# Nanobody designs against a DUF190 domain-containing protein

Target, a DUF190 domain-containing protein: MKVETQGVLLRMFIGESDQYRGMPLYHAIVLKIRELGMSGATVLRGVEGFGAHSRIHTANILRLSQDLPIVIEVIDTEERIRRLVEYLDRMVPEGLLMTVEGVRIIRYARTPGEGKGTPGQEKG

Starting nanobody (numbered sequentially along the chain, like the target): DVQLVESGGGLVQAGGSLRVSCAASGRTSSIQAMGWFRQAPGKEREFVAAIFWILGITYYADSVKGRFTISRDSAKNTVYLQMNSLKPEDTAVYYCAAGEGVYLKREGFLRFYDYWGQGTQVTVSS

This is the structural model for those sequences.
Amino acid sequence: MKVETQGVLLRMFIGESDQYRGMPLYHAIVLKIRELGMSGATVLRGVEGFGAHSRIHTANILRLSQDLPIVIEVIDTEERIRRLVEYLDRMVPEGLLMTVEGVRIIRYARTPGEGKGTPGQEKG
Amino acid sequence: DVQLVESGGGLVQAGGSLRVSCAASGRTSSIQAMGWFRQAPGKEREFVAAIFWILGITYYADSVKGRFTISRDSAKNTVYLQMNSLKPEDTAVYYCAAGEGVYLKREGFLRFYDYWGQGTQVTVSS
């Protein structure tokens, strides 16, 4: 059974070395997303880029440094994404680049009664 | 690219109201935020209000909070600024701006807006 819903994709662009209360900012954001009961998050490491620091970073042969770009992606309802952005406003000291886009969420679920066991009973 | 056209400026008495509009055209799907800035003669361009396009979250300069309301009509790619309880100090050219990124906590910084309109004059007489 195909289920389609409307959602929002949020992308957050931060530096790997950014900090929040003694931990990496990207980790703190993932923890907040989990605390809010959201659908999940994916953390991607950039291979090259520049941001608010105006530095170019690369992850090719020299992994000795440093402030590589990190992208965090979250897909959820507009309401939950808006709530997350409100918390982010309190977490980031100097600013955060984001992009937002509407997405269609497509799930293929079992027809009711098709299987005996139901996996994923503890979904958040 | 994106083109921005402001309209709705004019002369109004202190205490009055005015609504300015900004219509976006071109590659409007790239717009992530829209905002209003203003510049009085001899002064620097200053932030007035911004809206995150898809989420609808709004931000205001302290000087206009409670008097001005920013809103959007997504179907028309248009942002509005409703200005109430106008003061002579609100006299300025009002510029529409659009950005291809959302810069949380940096909504008032000119360099984070990629496209600008030509401005519309608002004059508040005492």

All structures and changes in binding described here were computed, not measured.

## CDR2 and the CDR3 strand

The first design changed L to E at position 55 in CDR2 and K to V at position 105 in CDR3. L55 had rested against the target's I81 and V100, with its backbone hydrogen bonded to R82. K105 had lain along the target's D89 and V92 and hydrogen bonded to their backbones.

Predicted binding was far weaker than for the starting nanobody, and no reliable pose emerged. A carboxylate is a poor fit among hydrophobic side chains, and valine cannot make lysine's side-chain hydrogen bonds, so either change could have been responsible.

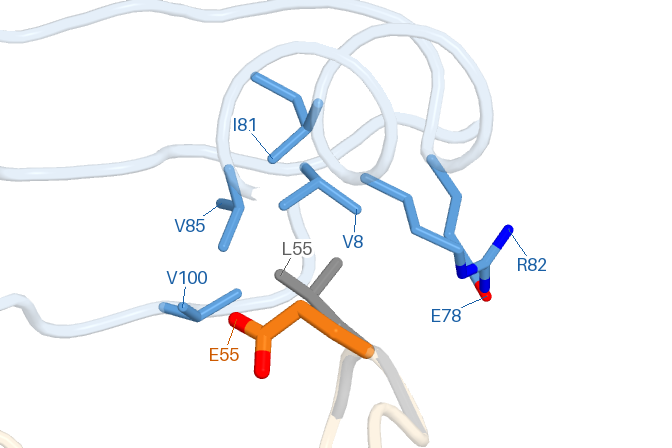
L to E at position 55, overlaid on the starting pose near the target's I81, R82 and V100, with the old side chain gray, the new one orange and target residues blue. Each close-up shows one of several predicted models, with close polar atoms joined by dashes; the text follows the consensus of the predictions, so the two can differ.

Next came Y to N at position 103, where the CDR3 tyrosine had packed against L97 on a target strand. The calculation strongly disfavored it and could not place the nanobody with confidence. Asparagine is small and polar, so it probably could not replace the broad surface that an aromatic ring offers a leucine.

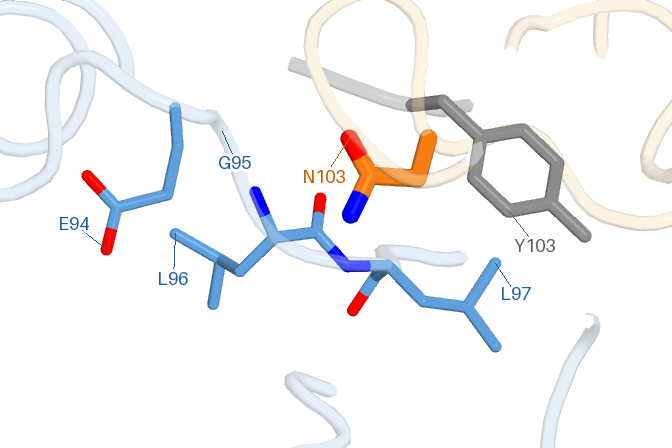
Y to N at position 103, with target residues E94 through L97.

Farther along CDR3, a design changed E to Q at position 107. The glutamate had sat near the target's D89, which is also negatively charged. Predicted affinity was essentially unchanged, and the starting nanobody remained the current lead. Q107 made no consistent contact with the target. Removing a like charge can help, but repulsion at an exposed edge may have cost little to begin with.

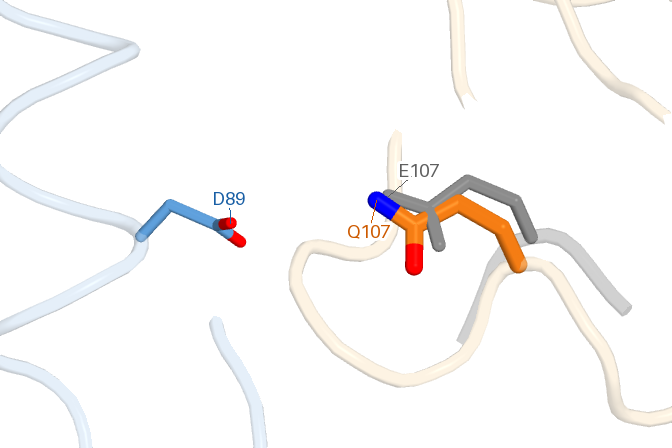
E to Q at position 107, with the target's D89.

Another design changed G to W at position 101, where the CDR3 glycine had only grazed the target's L97 and M98. Predicted binding was weaker. The tryptophan did reach the target's F13, L97 and T99, while the nanobody's F52 met V85 and its K105 met P93. However, K105 stopped packing against the target's D89, and R106 lost its hold on E94. Accommodating the large ring may have disturbed the rest of the loop.

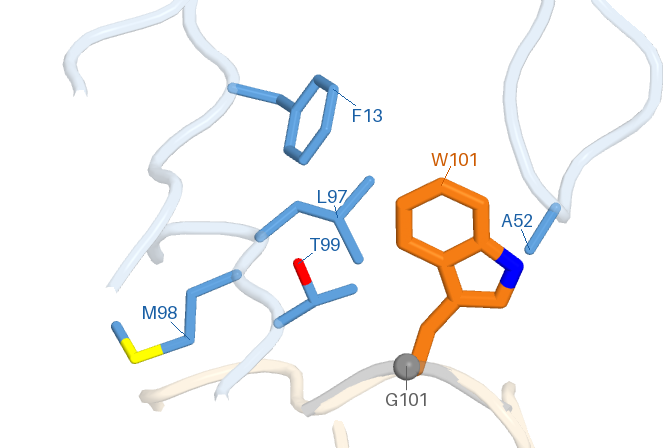
G to W at position 101, with the target's F13, L97, M98 and T99.

At the neighboring site, the change was V to I at position 102. This valine had packed against the target's M98 and hydrogen bonded to it backbone to backbone, as paired strands do.

Predicted affinity rose, and this design became the current lead. I102 kept both interactions with M98, and the nanobody's F52 now touched the target's V85. Isoleucine retains the beta branching that suits a strand and adds a carbon, so it plausibly filled the hydrophobic space better without upsetting the pairing. The designs that followed all carried it.

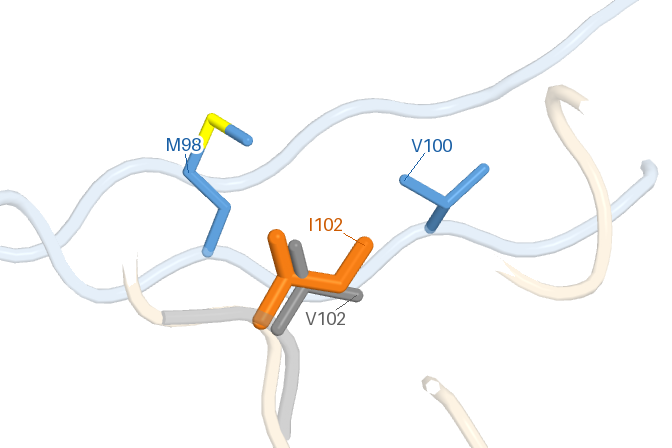
V to I at position 102, with the target's M98 and V100.

## CDR1 and the CDR3 residues beyond the strand

In CDR1, a design changed Q to N at position 32. The glutamine had lain against the target's T99 and V100 and hydrogen bonded to the V100 backbone. This was disfavored by the calculation. N32 kept the hydrogen bond and the T99 contact but no longer packed against V100. With the same amide on a shorter side chain, the result suggested that glutamine's length mattered as well as its polar tip.

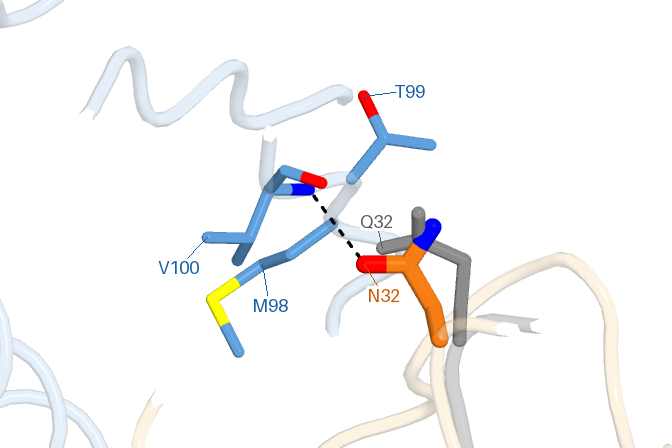
Q to N at position 32, with the target's M98, T99 and V100.

The following design paired R to K at position 106 with E to L at position 107. R106 had packed against the target's E94 and hydrogen bonded to its backbone, and E107 had been close to the target's D89.

Predicted binding stayed about level, so the current lead was kept. K106 only brushed E94, L107 found no lasting partner, and K105 stopped packing against the target's V92. Meanwhile, the nanobody's D114 formed a salt bridge with the target's R55. The gains and losses may have canceled, or these edge contacts may each have counted for little.

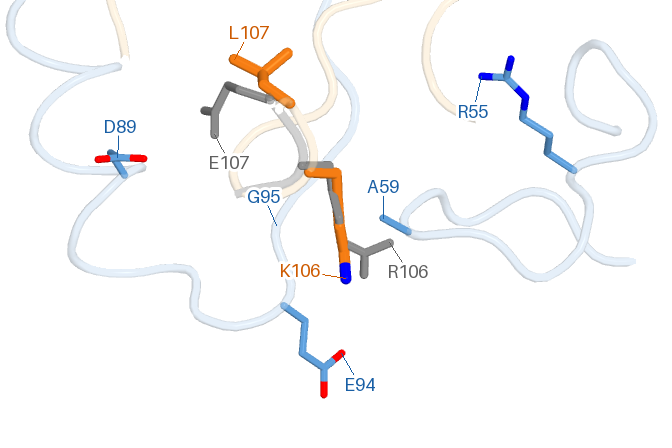
R to K at position 106 and E to L at position 107, with the target's R55, D89, E94 and G95.

Q to N at position 32 was then combined with R to K at position 106, replacing the glutamine on the target's T99 and V100 and the arginine on its E94. Predicted affinity fell sharply. N32 retained only its hydrogen bond to the V100 backbone, K106 had no steady contact, and E107 was no longer near the target's D89. The drop exceeded that for N32 alone, which suggested that lysine at 106 was harder to tolerate once the CDR1 contact had been loosened.

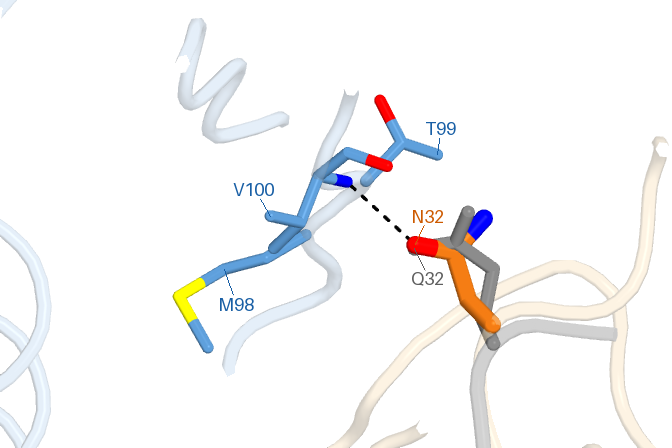
Q to N at position 32, with target residues M98 through V100.

Q to N at position 32 appeared again, this time with K to G at position 105. Q32 had covered the target's T99 and V100, and in the current lead K105 had packed against V92 and G95 and hydrogen bonded to the D89 backbone.

The calculation disfavored this pair by a wide margin. N32 again lost the V100 packing, and G105 only skimmed the target's D89 and V92 through E94. R106 also lost its hydrogen bond to E94. Since N32 alone had cost less, the glycine probably added to the damage by removing a side-chain anchor and making the loop more flexible.

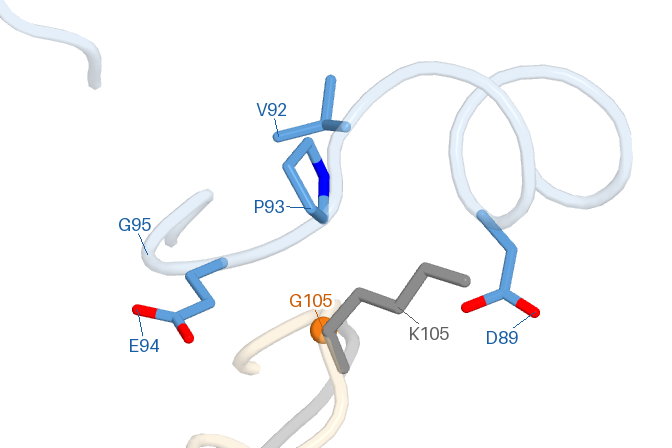
K to G at position 105, with the target's D89 and V92 through G95.

The next change was F to L at position 109, a CDR3 residue with no regular target contact. The calculation showed no real preference, and the current lead stood. L109 also stayed clear of the target, although the nanobody's F52 lost its contact with V85. The aromatic ring appeared dispensable at this distance from the interface.

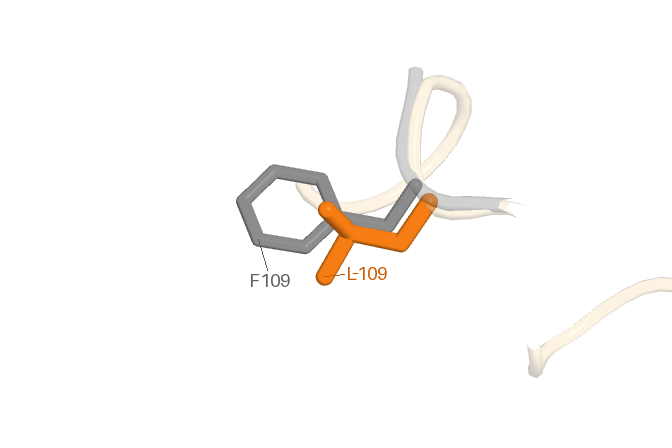
F to L at position 109, with no target residue close enough to be drawn.

## The hydrophobic face around the target's V85 and V100

One design made the changes L to T at position 55 and L to F at position 104. In the current lead, L55 had nestled among the target's I81, V85 and V100, its backbone hydrogen bonded to R82. L104 had packed against the target's L88, D89, L96 and M98 and paired with the L96 backbone.

Predicted binding was much weaker, with no trustworthy pose. Both leucines had sat between the target's helix and its strands. Threonine may have underfilled one site and phenylalanine may have crowded the other, but the effects could not be separated.

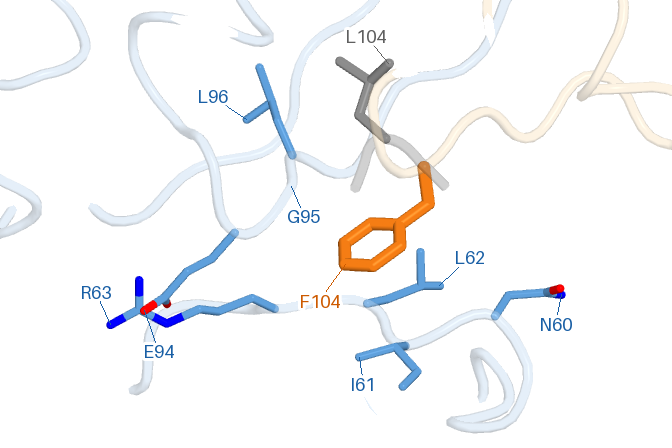
L to F at position 104, with the target's N60 through R63 and E94 through L96.

Then came Q to I at position 32 together with I to L at position 54. Q32 had packed on the target's T99 and V100 and hydrogen bonded to the V100 backbone, while I54 in CDR2 had touched V100 and E101. Predicted affinity fell steeply, and the model gave no dependable complex. Isoleucine at 32 has no amide to make that hydrogen bond, and leucine at 54 branches differently from the residue it replaced. Either could have spoiled the fit around V100.

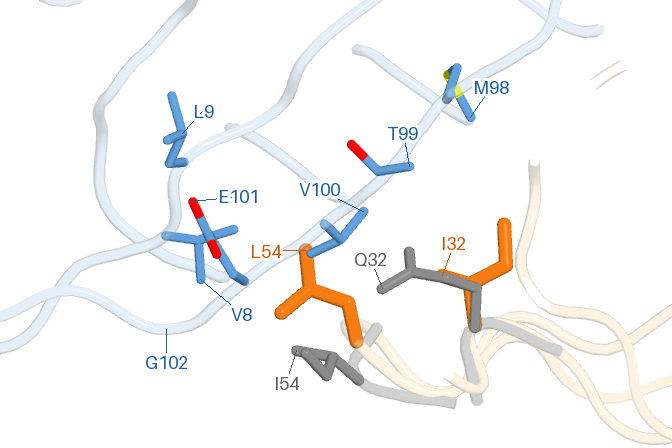
Q to I at position 32 and I to L at position 54, overlaid on the current lead's pose near the target's T99, V100 and E101.

A single change, L to Y at position 55, replaced the leucine lying among the target's I81, V85 and V100. It was heavily disfavored by the calculation, and the binding pose was left uncertain. Tyrosine is longer and flatter, with a polar tip. This result, with the less clear-cut ones for glutamate and threonine, pointed to a site suited to a nonpolar side chain of about leucine's size and shape.

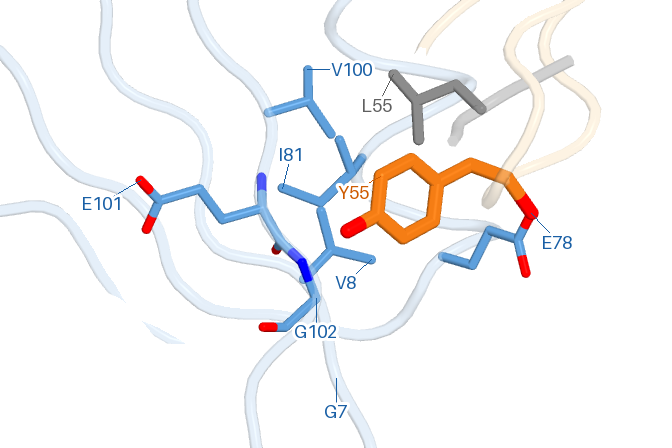
L to Y at position 55, with the target's V8, E78, I81 and V100.

Also in CDR2, a design changed F to M at position 52, where the phenylalanine had touched the target's V85. Predicted affinity hardly moved, and the change was not carried forward. M52 kept the V85 contact, so a flexible hydrophobic chain seemed to serve as well as a ring. Elsewhere, Y103 reached the target's G95 and D114 formed a salt bridge with its R55, while K105 and R106 lost their hydrogen bonds to the D89 and E94 backbones.

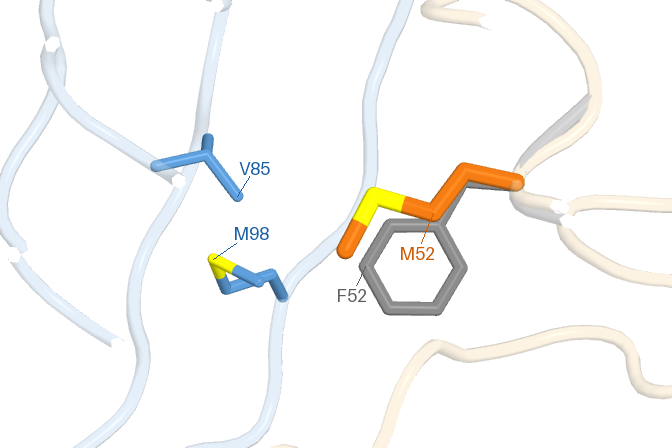
F to M at position 52, with the target's V85 and M98.

## CDR3 along the target's E94 to M98

Y to N at position 103 was tried again, now alongside I102, removing the ring that had rested on the target's L97. Predicted binding was far weaker, and once more there was no credible pose. Seeing this in both backgrounds strengthened the inference that the tyrosine was central to the interface, whether by covering L97 or by supporting the loop's shape.

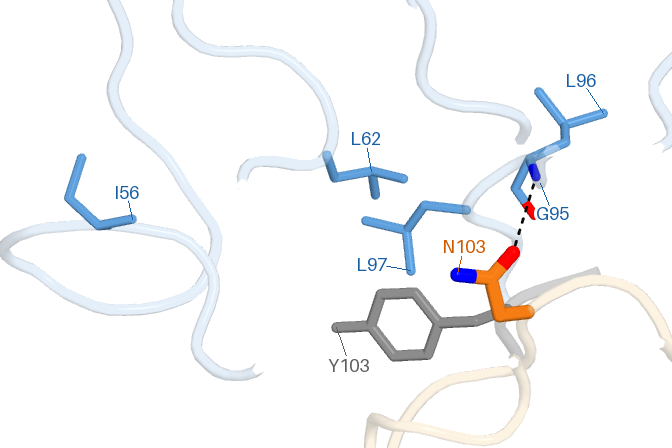
Y to N at position 103, with the target's I56, L62 and L97.

The following design changed R to P at position 106, where the arginine had packed and hydrogen bonded against the target's E94. Predicted affinity fell. P106 had no consistent target contact. Its neighbor K105 gained a salt bridge with the target's D89 and a contact with P93, but stopped packing against V92. Lysine at 106 had been tolerated in one pairing despite losing most of the E94 contact, so proline's backbone restriction or lack of charge may have contributed.

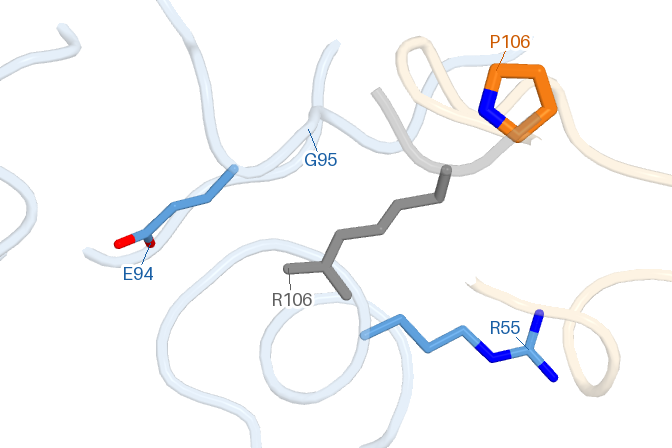
R to P at position 106, with the target's R55, E94 and G95.

Another design changed G to K at position 101, the glycine that had lightly touched the target's L97 and M98. The calculation favored the current lead over it. K101 packed against L97, but R106 lost its hydrogen bond to the E94 backbone and E107 moved away from the target's D89. As with tryptophan, a large side chain here seemed to make a local contact at the expense of the loop's overall seating.

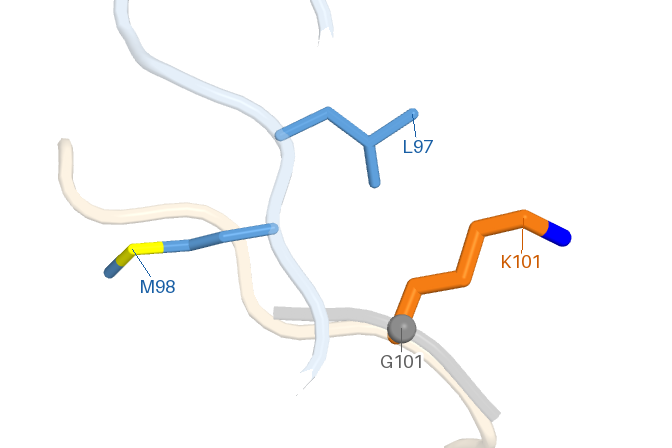
G to K at position 101, with the target's L97 and M98.

G to A at position 101 was combined with L to P at position 110. G101 had been at the fringe of the target's L97 and M98, and L110 in CDR3 had made no steady target contact.

Predicted binding was stronger, making this the current lead. A101 still only grazed L97 and M98, P110 stayed off the target, and D114 gained a salt bridge with the target's R55. That bridge had also appeared in designs with no predicted gain, so the contacts did not fully explain the result. Alanine and proline both limit backbone freedom and may have steadied CDR3 in its bound shape, but neither was tested alone.

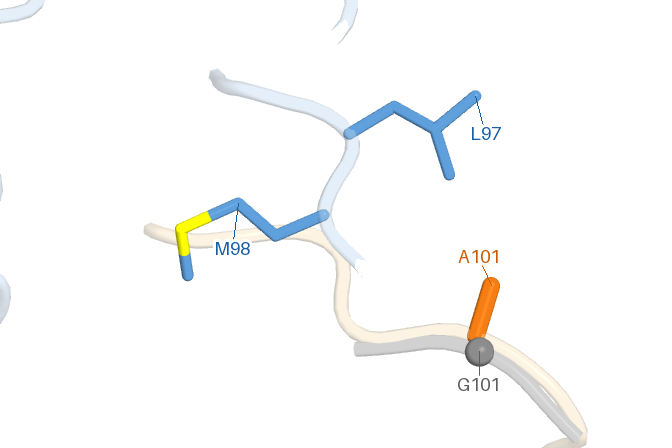
G to A at position 101, with the target's L97 and M98.

## The whole interface and what the target wants

The best design overall carried G to A at position 101, V to I at position 102 and L to P at position 110. Its predicted binding was stronger than the starting nanobody's, with moderate confidence in the modeled interface.

Final nanobody: DVQLVESGGGLVQAGGSLRVSCAASGRTSSIQAMGWFRQAPGKEREFVAAIFWILGITYYADSVKGRFTISRDSAKNTVYLQMNSLKPEDTAVYYCAAGEAIYLKREGFPRFYDYWGQGTQVTVSS

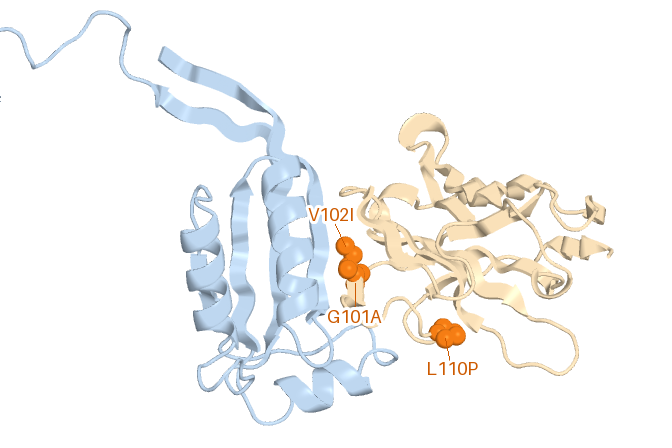
The final complex, with the target pale blue, the nanobody pale orange and the side chains that differ from the start shown as orange spheres.

The predictions favored a binder that paired its CDR3 backbone with the target's L96 and M98 and covered the hydrophobic surface around them. That meant isoleucine at 102 against M98, tyrosine at 103 against L97 and I56, and leucine at 104 between the strand and L88. CDR2 covered the target's I81, V85 and V100 with nonpolar residues, notably leucine at 55, while 52 accepted phenylalanine or methionine. The evidence for keeping the nanobody's I54 and L104 came only from paired changes.

Around this core, the calculation favored long polar side chains that reached the target's backbone: glutamine at 32 for V100, lysine at 105 for D89 and, less strictly, arginine at 106 for E94. Position 101 did best when small, with alanine favored in combination with proline at 110. The changes at 107 and 109 made little predicted difference.

The changes to avoid, by these predictions, were large residues at 101, asparagine at 32 or 103, tyrosine at 55 and proline at 106. Extra contacts alone did not ensure stronger predicted binding, and the favored changes were those that left the existing strand pairing and hydrophobic packing intact.